# A minibinder against exodeoxyribonuclease III

Target, from Ovalentaria exodeoxyribonuclease III (possibly a single domain): MFKFNIVTWNVHGIRSQTKRVKIMDYVSKLKADILLLQETHLLQSEEKSLSDSNYSIIFSSCYNSRQRGVSILVHKRVPFTLNSTLRFLFHQ

Starting binder: MEYTEEEQELFLELLQVIQKLIKRAERELSPGSKKNYDFEFSSNGRKIKVRMEIRVVEVPDENDKVIVLRVTDISDEEEEKEEEEQ

The two are predicted to dock like this:
């Protein structure tokens, strides 16, 4: 049997480093295994800014700095074999 | 931690249900509320029972709603089959 936590959050723009640190700290306290962020407003060149020591980005879709943007992150404790298949579940 | 191929397929089926529950929770649950779901489905001749807690959390200082799903129990049982005592 396994247990896991999924957190989904519309962050309303996350280009501020201060906001990114705060959000990632909070989701870690929620013990998120899989993290779904919406409305990131990140440019493609900025998508790595969500990575930290505990989470890997498995999917990112960027539009522009004012609208949309989706990122899916998975905690590194989650087995690697799930990464490619999680993309199917959260892709439009 | 590694999962077998069978476990990976069951996990993917469960995540499809979870996506639907997330969308439902966004429409139906108020901040500070939570709801437990028990459901079952059959997969590969096994009955899968799932217990899940969905809660909506307000983030201090952000006035945002965050949806947290916690899978609290997954169990499987072989479906009863007619067993020939042979």
């Amino acid at each position: 049997m396994f247990k896991f936590n999924i957190v989904t959050w519309n962050v309303h723009g996350i280009r501020s480093q201060t906001k990114r640190v705060k959000i990632m700290d909070y989701v870690s306290k929620l013990k998120a295994d899989i993290l779904l962020l919406q409305e990131t407003h990140l440019l493609q060149s900025e998508e790595k800014s969500l990575s930290d020591s505990n989470y890997s980005i498995i999917f990112s879709s960027c539009y522009n700095s004012r609208q949309r943007g989706v990122s899916i992150l998975v905690h590194k404790r989650v087995p690697f074999t799930l990464n490619s298949t999680l993309r199917f579940l959260f892709h439009q | 931690m590694e999962y077998t191929e069978e476990e990976q397929e069951l996990f993917l089926e469960l995540l499809q249900v979870i996506q639907k529950l997330i969308k439902r929770a966004e429409r139906e649950l108020s901040p500070g509320s939570k709801k437990n779901y028990d459901f079952e489905f059959s997969s590969n001749g096994r009955k899968i029972k799932v217990r899940m807690e969905i809660r909506v959390v307000e983030v201090p200082d952000e006035n945002d709603k965050v949806i947290v799903l916690r899978v609290t129990d997954i169990s499987d049982e072989e479906e009863e089959k007619e067993e020939e005592e042979q």

In the starting complex, the binder's strand 3 paired with the target's Phe4, Ile6 and Thr8 through backbone hydrogen bonds. Helix 1 lay across that strand's side chains and reached target Leu82, Leu86 and Leu89. Binder residues 59 to 66 gathered around target Trp9 and Tyr26, while the N-terminal loop sat near target Pro79.

All structures and outcomes here were computed, and no binding was measured. Each mutant was built on, and compared with, the best binder so far, which I call the template.

## Strand 3 and helix 1

The first edit was R70F, in strand 3, where the arginine lay against target Asn5. The bottom line was that predicted binding was unaffected. Phe70 spread over target Lys3, Phe4 and Asn5, but binder Tyr3 lost target Phe2. Extra aromatic surface apparently offered little beside polar side chains.

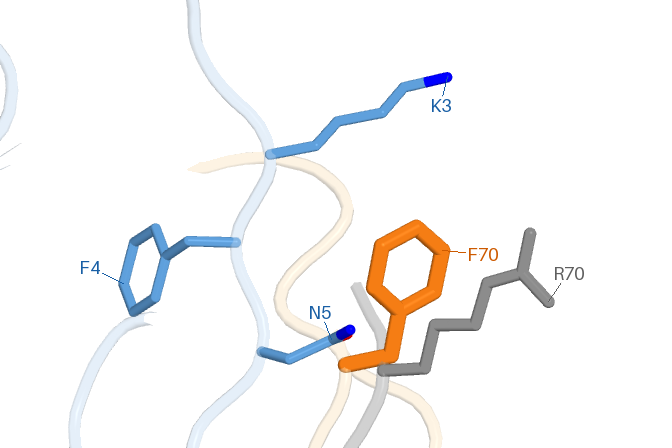
R70F beside target Lys3, Phe4 and Asn5, with the old side chain gray, the new one orange and target residues blue. In every panel, a dashed line is a polar contact in that particular model; the description keeps to bonds found in a majority of the models.

L12Y and D64N came together. Leu12 in helix 1 touched target Leu89, and Asp64 in strand 3 packed against and hydrogen-bonded to target Trp9. The pair had no appreciable effect on predicted binding. Tyr12 added target Thr85 and Phe88, while Asn64 traded Trp9 for hydrogen bonds to target His12 and the Asn10 backbone. Gains and losses may have cancelled.

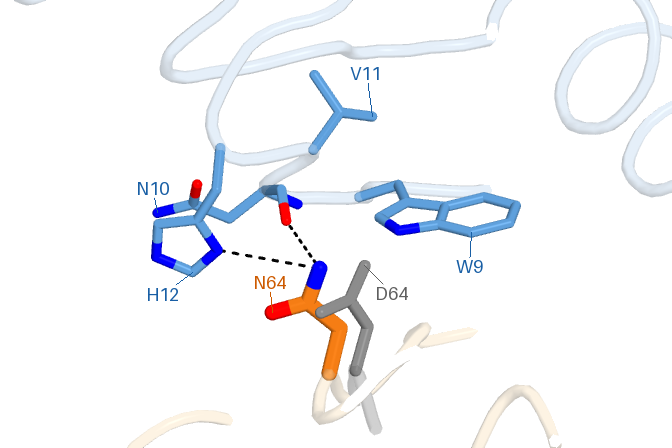
D64N with target Trp9, Asn10, Val11 and His12.

I18F enlarged a helix 1 residue that rested on target Phe4 and Ile6. With it in place, the modelled target was engaged about as well as by the template. The pose shifted and Phe18 kept only Ile6, suggesting that the ring was accommodated without fitting any better.

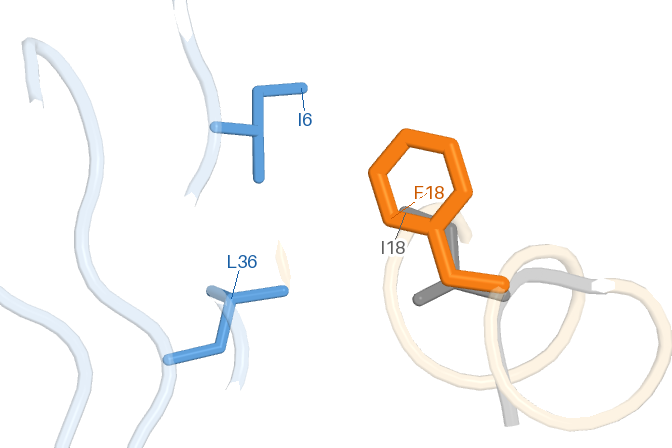
I18F with target Ile6 and Leu36, the old binder overlaid on the new pose.

Q19I replaced a helix 1 glutamine that had no consistent target contact. Predicted engagement persisted essentially unchanged. Ile19 found no steady partner either, so its hydrophobic surface probably went unused.

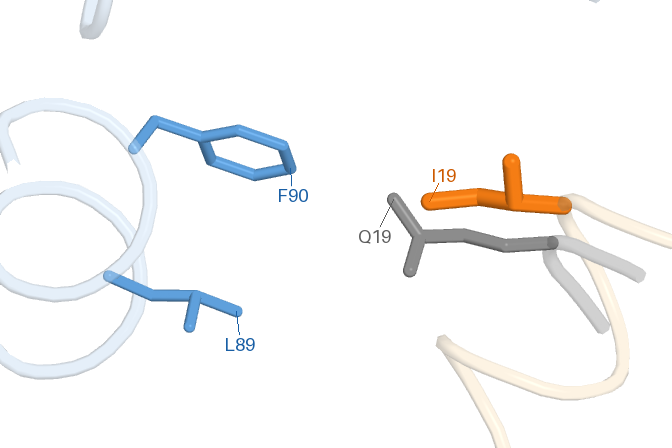
Q19I with target Leu89 and Phe90.

Q8N and L10T both fell in helix 1, where Gln8 grazed target Thr81 and Leu10 made no lasting contact. In the modelled complex, this mutant bound more favorably, and it became the template. Asn8 brushed target Thr81, Leu82 and Thr85, while Thr10 stayed clear. Such light contacts do not explain the gain, and neither edit was tested alone.

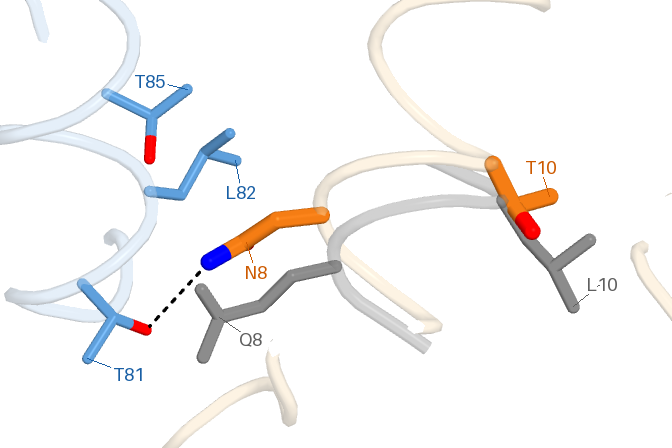
Q8N and L10T with target Thr81, Leu82 and Thr85.

M1E changed the first residue, which skimmed target Pro79, and F11A removed a helix 1 ring packed against target Phe4, Ile34 and Leu82. With both included, the binder was expected to track the template closely. Glu1 only grazed target Thr81, and Ala11 target Thr85 and Leu89. Strand 3 may have compensated for the missing ring, since binder Asp73 gained a backbone hydrogen bond to target Phe2.

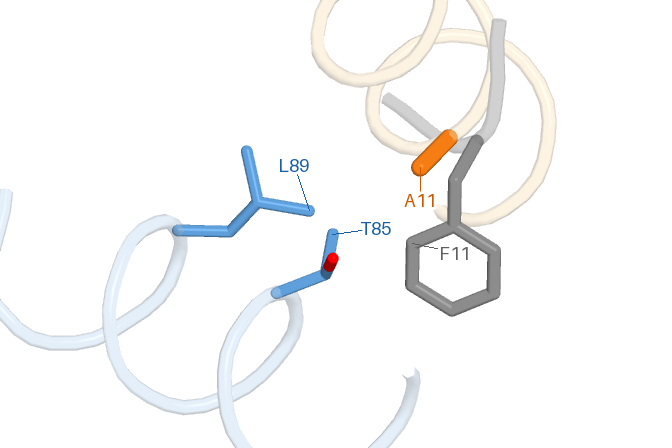
F11A with target Thr85 and Leu89, the old binder overlaid on the new pose.

L69F altered a strand 3 residue whose backbone paired with target Ile6. On balance, predicted binding was unaffected. Phe69 kept that hydrogen bond, which needs no particular side chain, and added no steady packing.

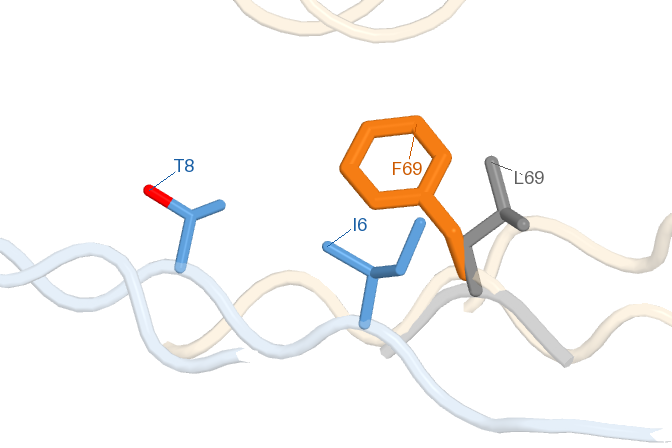
L69F with target Ile6 and Thr8.

## The N-terminal loop, the Trp9 patch and helix 1

E2Y replaced a loop glutamate that hydrogen-bonded to both the side chain and backbone of target Thr81. It had no real effect on computed binding. Tyr2 leaned on Thr81 instead, so the hydrogen bonds seemed replaceable.

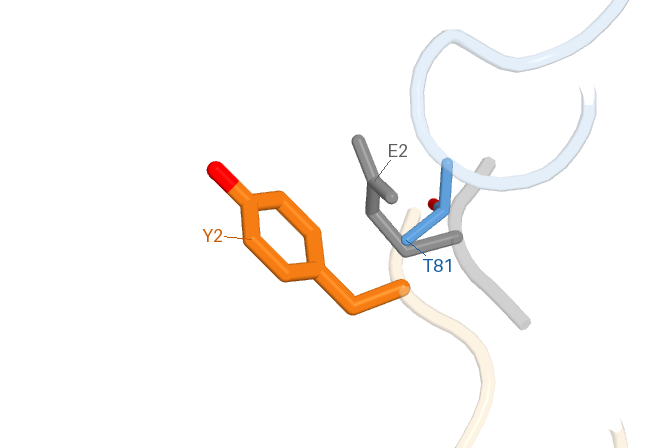
E2Y with target Thr81, the old binder overlaid on the new pose.

E2D shortened the same glutamate while keeping its charge. With aspartate there, the target was predicted to be engaged as well as by the template. Asp2 hardly reached target Thr81, though binder Asn8 gained a hydrogen bond to target Thr85. Again, Glu2's bonds appeared dispensable.

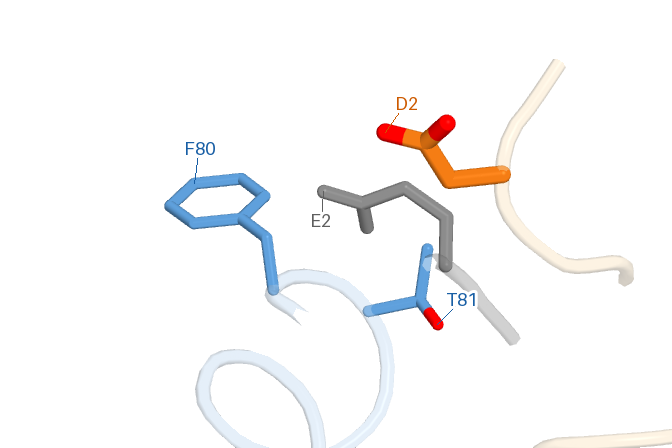
E2D with target Phe80 and Thr81, the old binder overlaid on the new pose.

E2Q took the charge off that Thr81 partner, and V66T put a hydroxyl on the strand 3 valine packed against target Trp9. Predicted engagement waned sharply. Gln2 only brushed Thr81, while Thr66 still touched Trp9. Given the tolerance at position 2, I suspect the cost of burying a hydroxyl beside the indole, but the edits were not separated.

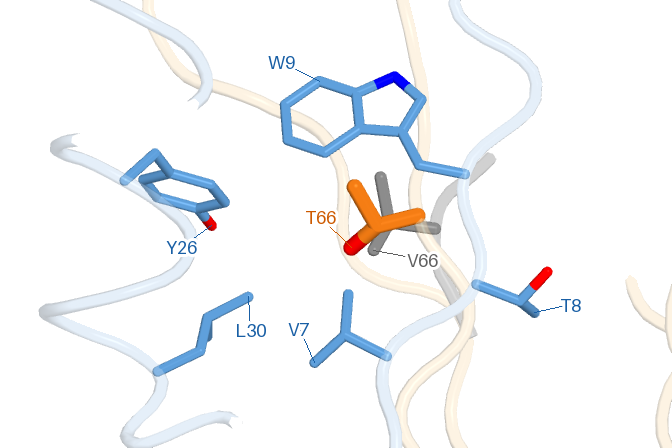
V66T with target Val7, Thr8, Trp9, Tyr26 and Leu30.

Y3F removed the hydroxyl from a loop tyrosine that lay on target Pro79 and Leu82, with a backbone hydrogen bond to target Thr81. In the model, the mutant bound more favorably and became the template. The pose shifted: Phe3 nestled among target Phe2, Val78, Pro79 and Phe80 and formed a backbone hydrogen bond with Pro79. Binder Asn8 now packed on target Phe80 and Leu86 and bonded to the Thr81 backbone. Losing the hydroxyl probably let the ring settle into this nonpolar pocket.

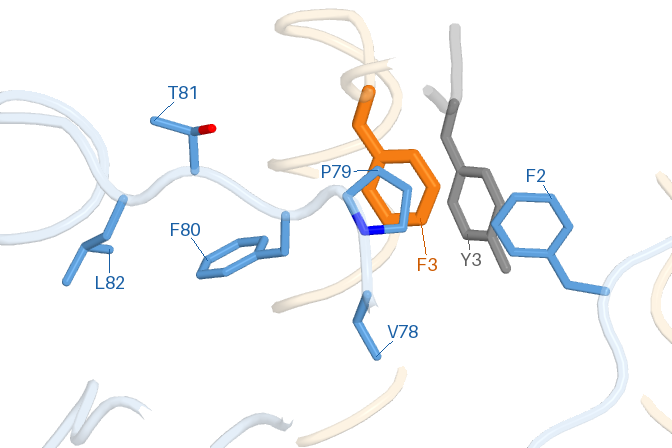
Y3F with target Phe2, Val78, Pro79, Phe80, Thr81 and Leu82.

V66A trimmed the valine against target Trp9. Carrying it, the binder was expected to underperform the template. Ala66 still reached Trp9, but the pose moved and binder Phe3 lost target Val78 and Pro79. Valine's nonpolar bulk and preference for strands may help hold the binder in position.

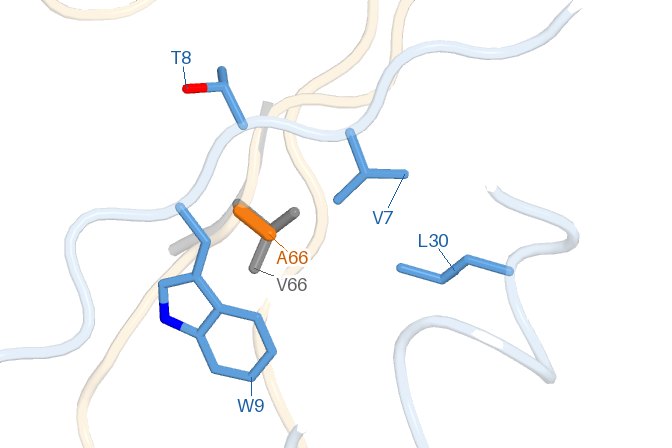
V66A with target Val7, Thr8, Trp9 and Leu30.

Q19L returned to the helix 1 glutamine, which now grazed target Leu36 and Ile72. The result was poorer predicted binding. Leu19 packed against Leu36, while binder Arg70 lost its hydrogen bond to target Asn5. The contacts give no clear cause, but neither isoleucine earlier nor leucine here made a hydrophobe pay off.

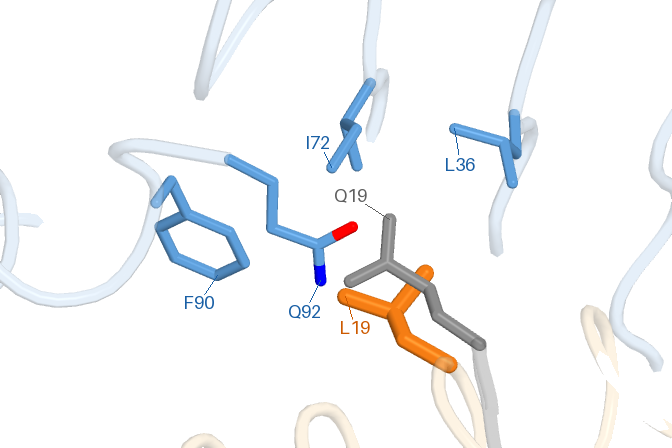
Q19L with target Leu36, Ile72, Phe90 and Gln92.

## Around the target's N-terminus

I74L changed the branching of a loop residue just past strand 3 that packed on target Met1 and Phe2. It weakened predicted binding. Leu74 held no steady contact, the pose shifted, and binder Phe3 again lost target Val78 and Pro79. Side-chain shape seemed to matter, since the size was the same.

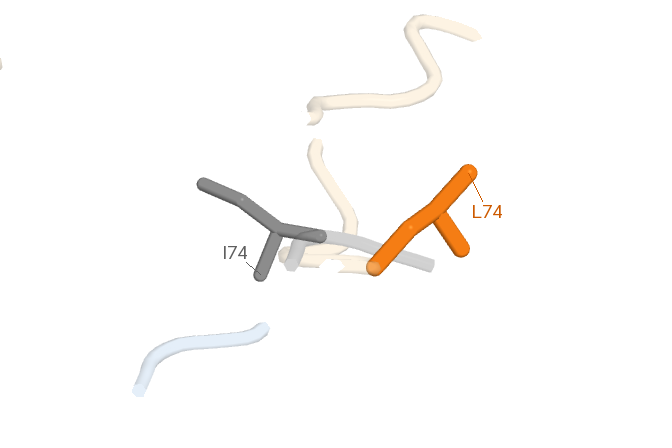
I74L, with the old binder overlaid on the new pose and no target residue near enough to draw.

I74V kept the branching of that isoleucine but removed one carbon. With valine in place, the modelled target was engaged less well than by the template. Val74 retained target Met1 but not Phe2, and in the shifted pose binder Phe3 lost target Val78 and Phe80. Isoleucine's reach to Phe2 may have steadied the neighboring pocket.

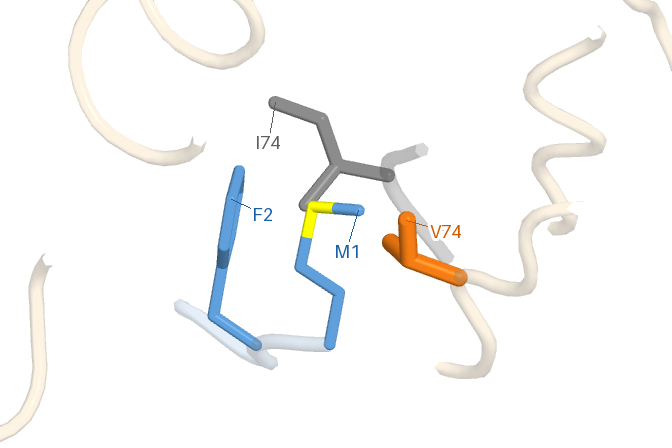
I74V with target Met1 and Phe2.

T72V and D73Q edited the end of strand 3, where Thr72 brushed target Lys3 and Asp73 brushed target Met1. Computed engagement waned. Val72 grazed target Phe2 and Lys3, and Gln73 packed on Met1, but the pose moved and binder Phe3 lost target Val78 and Pro79. That disturbance probably outweighed the added packing, whichever edit caused it.

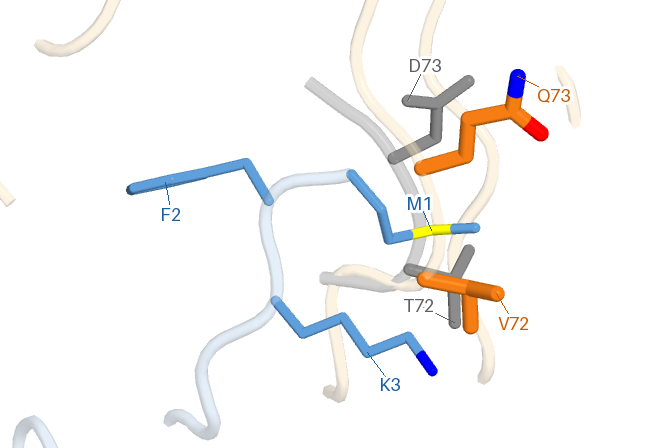
D73Q and T72V with target Met1, Phe2 and Lys3.

T72V was then paired with S75T, at a loop serine lightly touching target Met1. In the modelled complex, this mutant bound less favorably than the template. Val72 still skimmed target Lys3, Thr75 had no steady partner, and binder Pro60 lost target Tyr26. These small changes explain little. T72V, common to both pairs, was a suspect but was never tested alone.

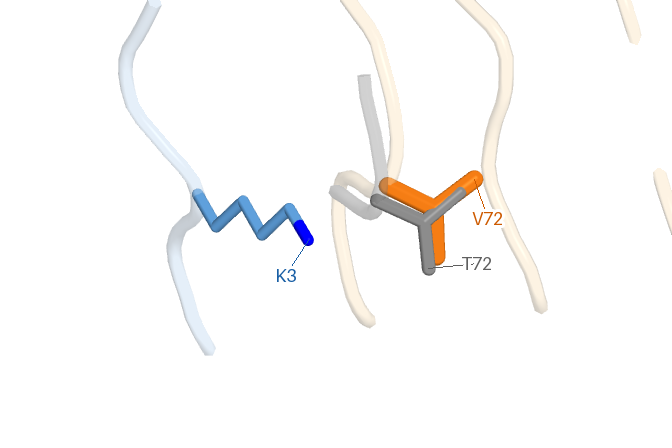
T72V with target Lys3.

E2P replaced the loop glutamate, by now only brushing target Pro79 and Thr81, and R70K replaced the strand 3 arginine hydrogen-bonded to target Asn5. With both included, the binder was predicted to outbind the template, and it took its place. Pro2 grazed Pro79 and Lys70 packed along target Lys3. Binder Phe11 gained target Phe4, and binder Leu14 and Ile48 gained target Phe2, which Ile74 let go. Proline may have stiffened the loop beside Phe3, though either edit could be responsible.

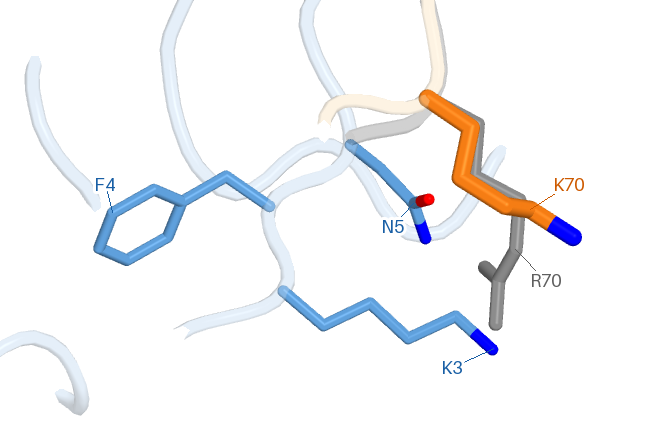
R70K with target Lys3, Phe4 and Asn5.

## What the target asks of a binder

The best design carried E2P, Y3F, Q8N, L10T and R70K. It had a confidently modelled interface and was predicted to bind far better than the starting binder.

Final binder: MPFTEEENETFLELLQVIQKLIKRAERELSPGSKKNYDFEFSSNGRKIKVRMEIRVVEVPDENDKVIVLKVTDISDEEEEKEEEEQ

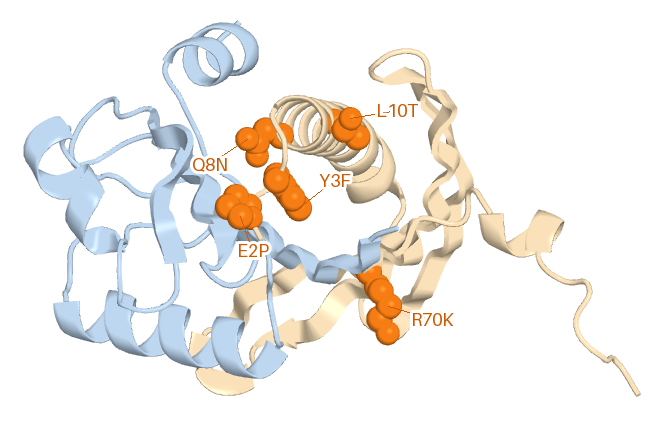
The final complex, with the target pale blue, the binder pale orange and side chains that differ from the start as orange spheres.

The predictions favored an edge strand pairing binder residues 67, 69, 71 and 73 with target Thr8, Ile6, Phe4 and Phe2. Over it lay a nonpolar helix face of binder Phe11, Leu12, Leu14, Leu15, Ile18 and Ile22, although Phe11 could be spared in one early mutant.

At one end, the models preferred phenylalanine to tyrosine at binder position 3, against target Val78, Pro79 and Phe80, with binder Asn8 bonding to the target Thr81 backbone. At the other, they favored valine at binder position 66 against target Trp9. Isoleucine outperformed both leucine and valine at position 74, while position 2 accepted varied side chains.

Aromatic rings at binder positions 12, 18, 69 and 70 brought no predicted gain, nor did hydrophobes at 19. The predictions argued against a smaller or, less certainly, a polar residue at 66, and against the paired edits tried at 72, 73 and 75. Above all, they disfavored changes that loosened the binder's Phe3 in its pocket.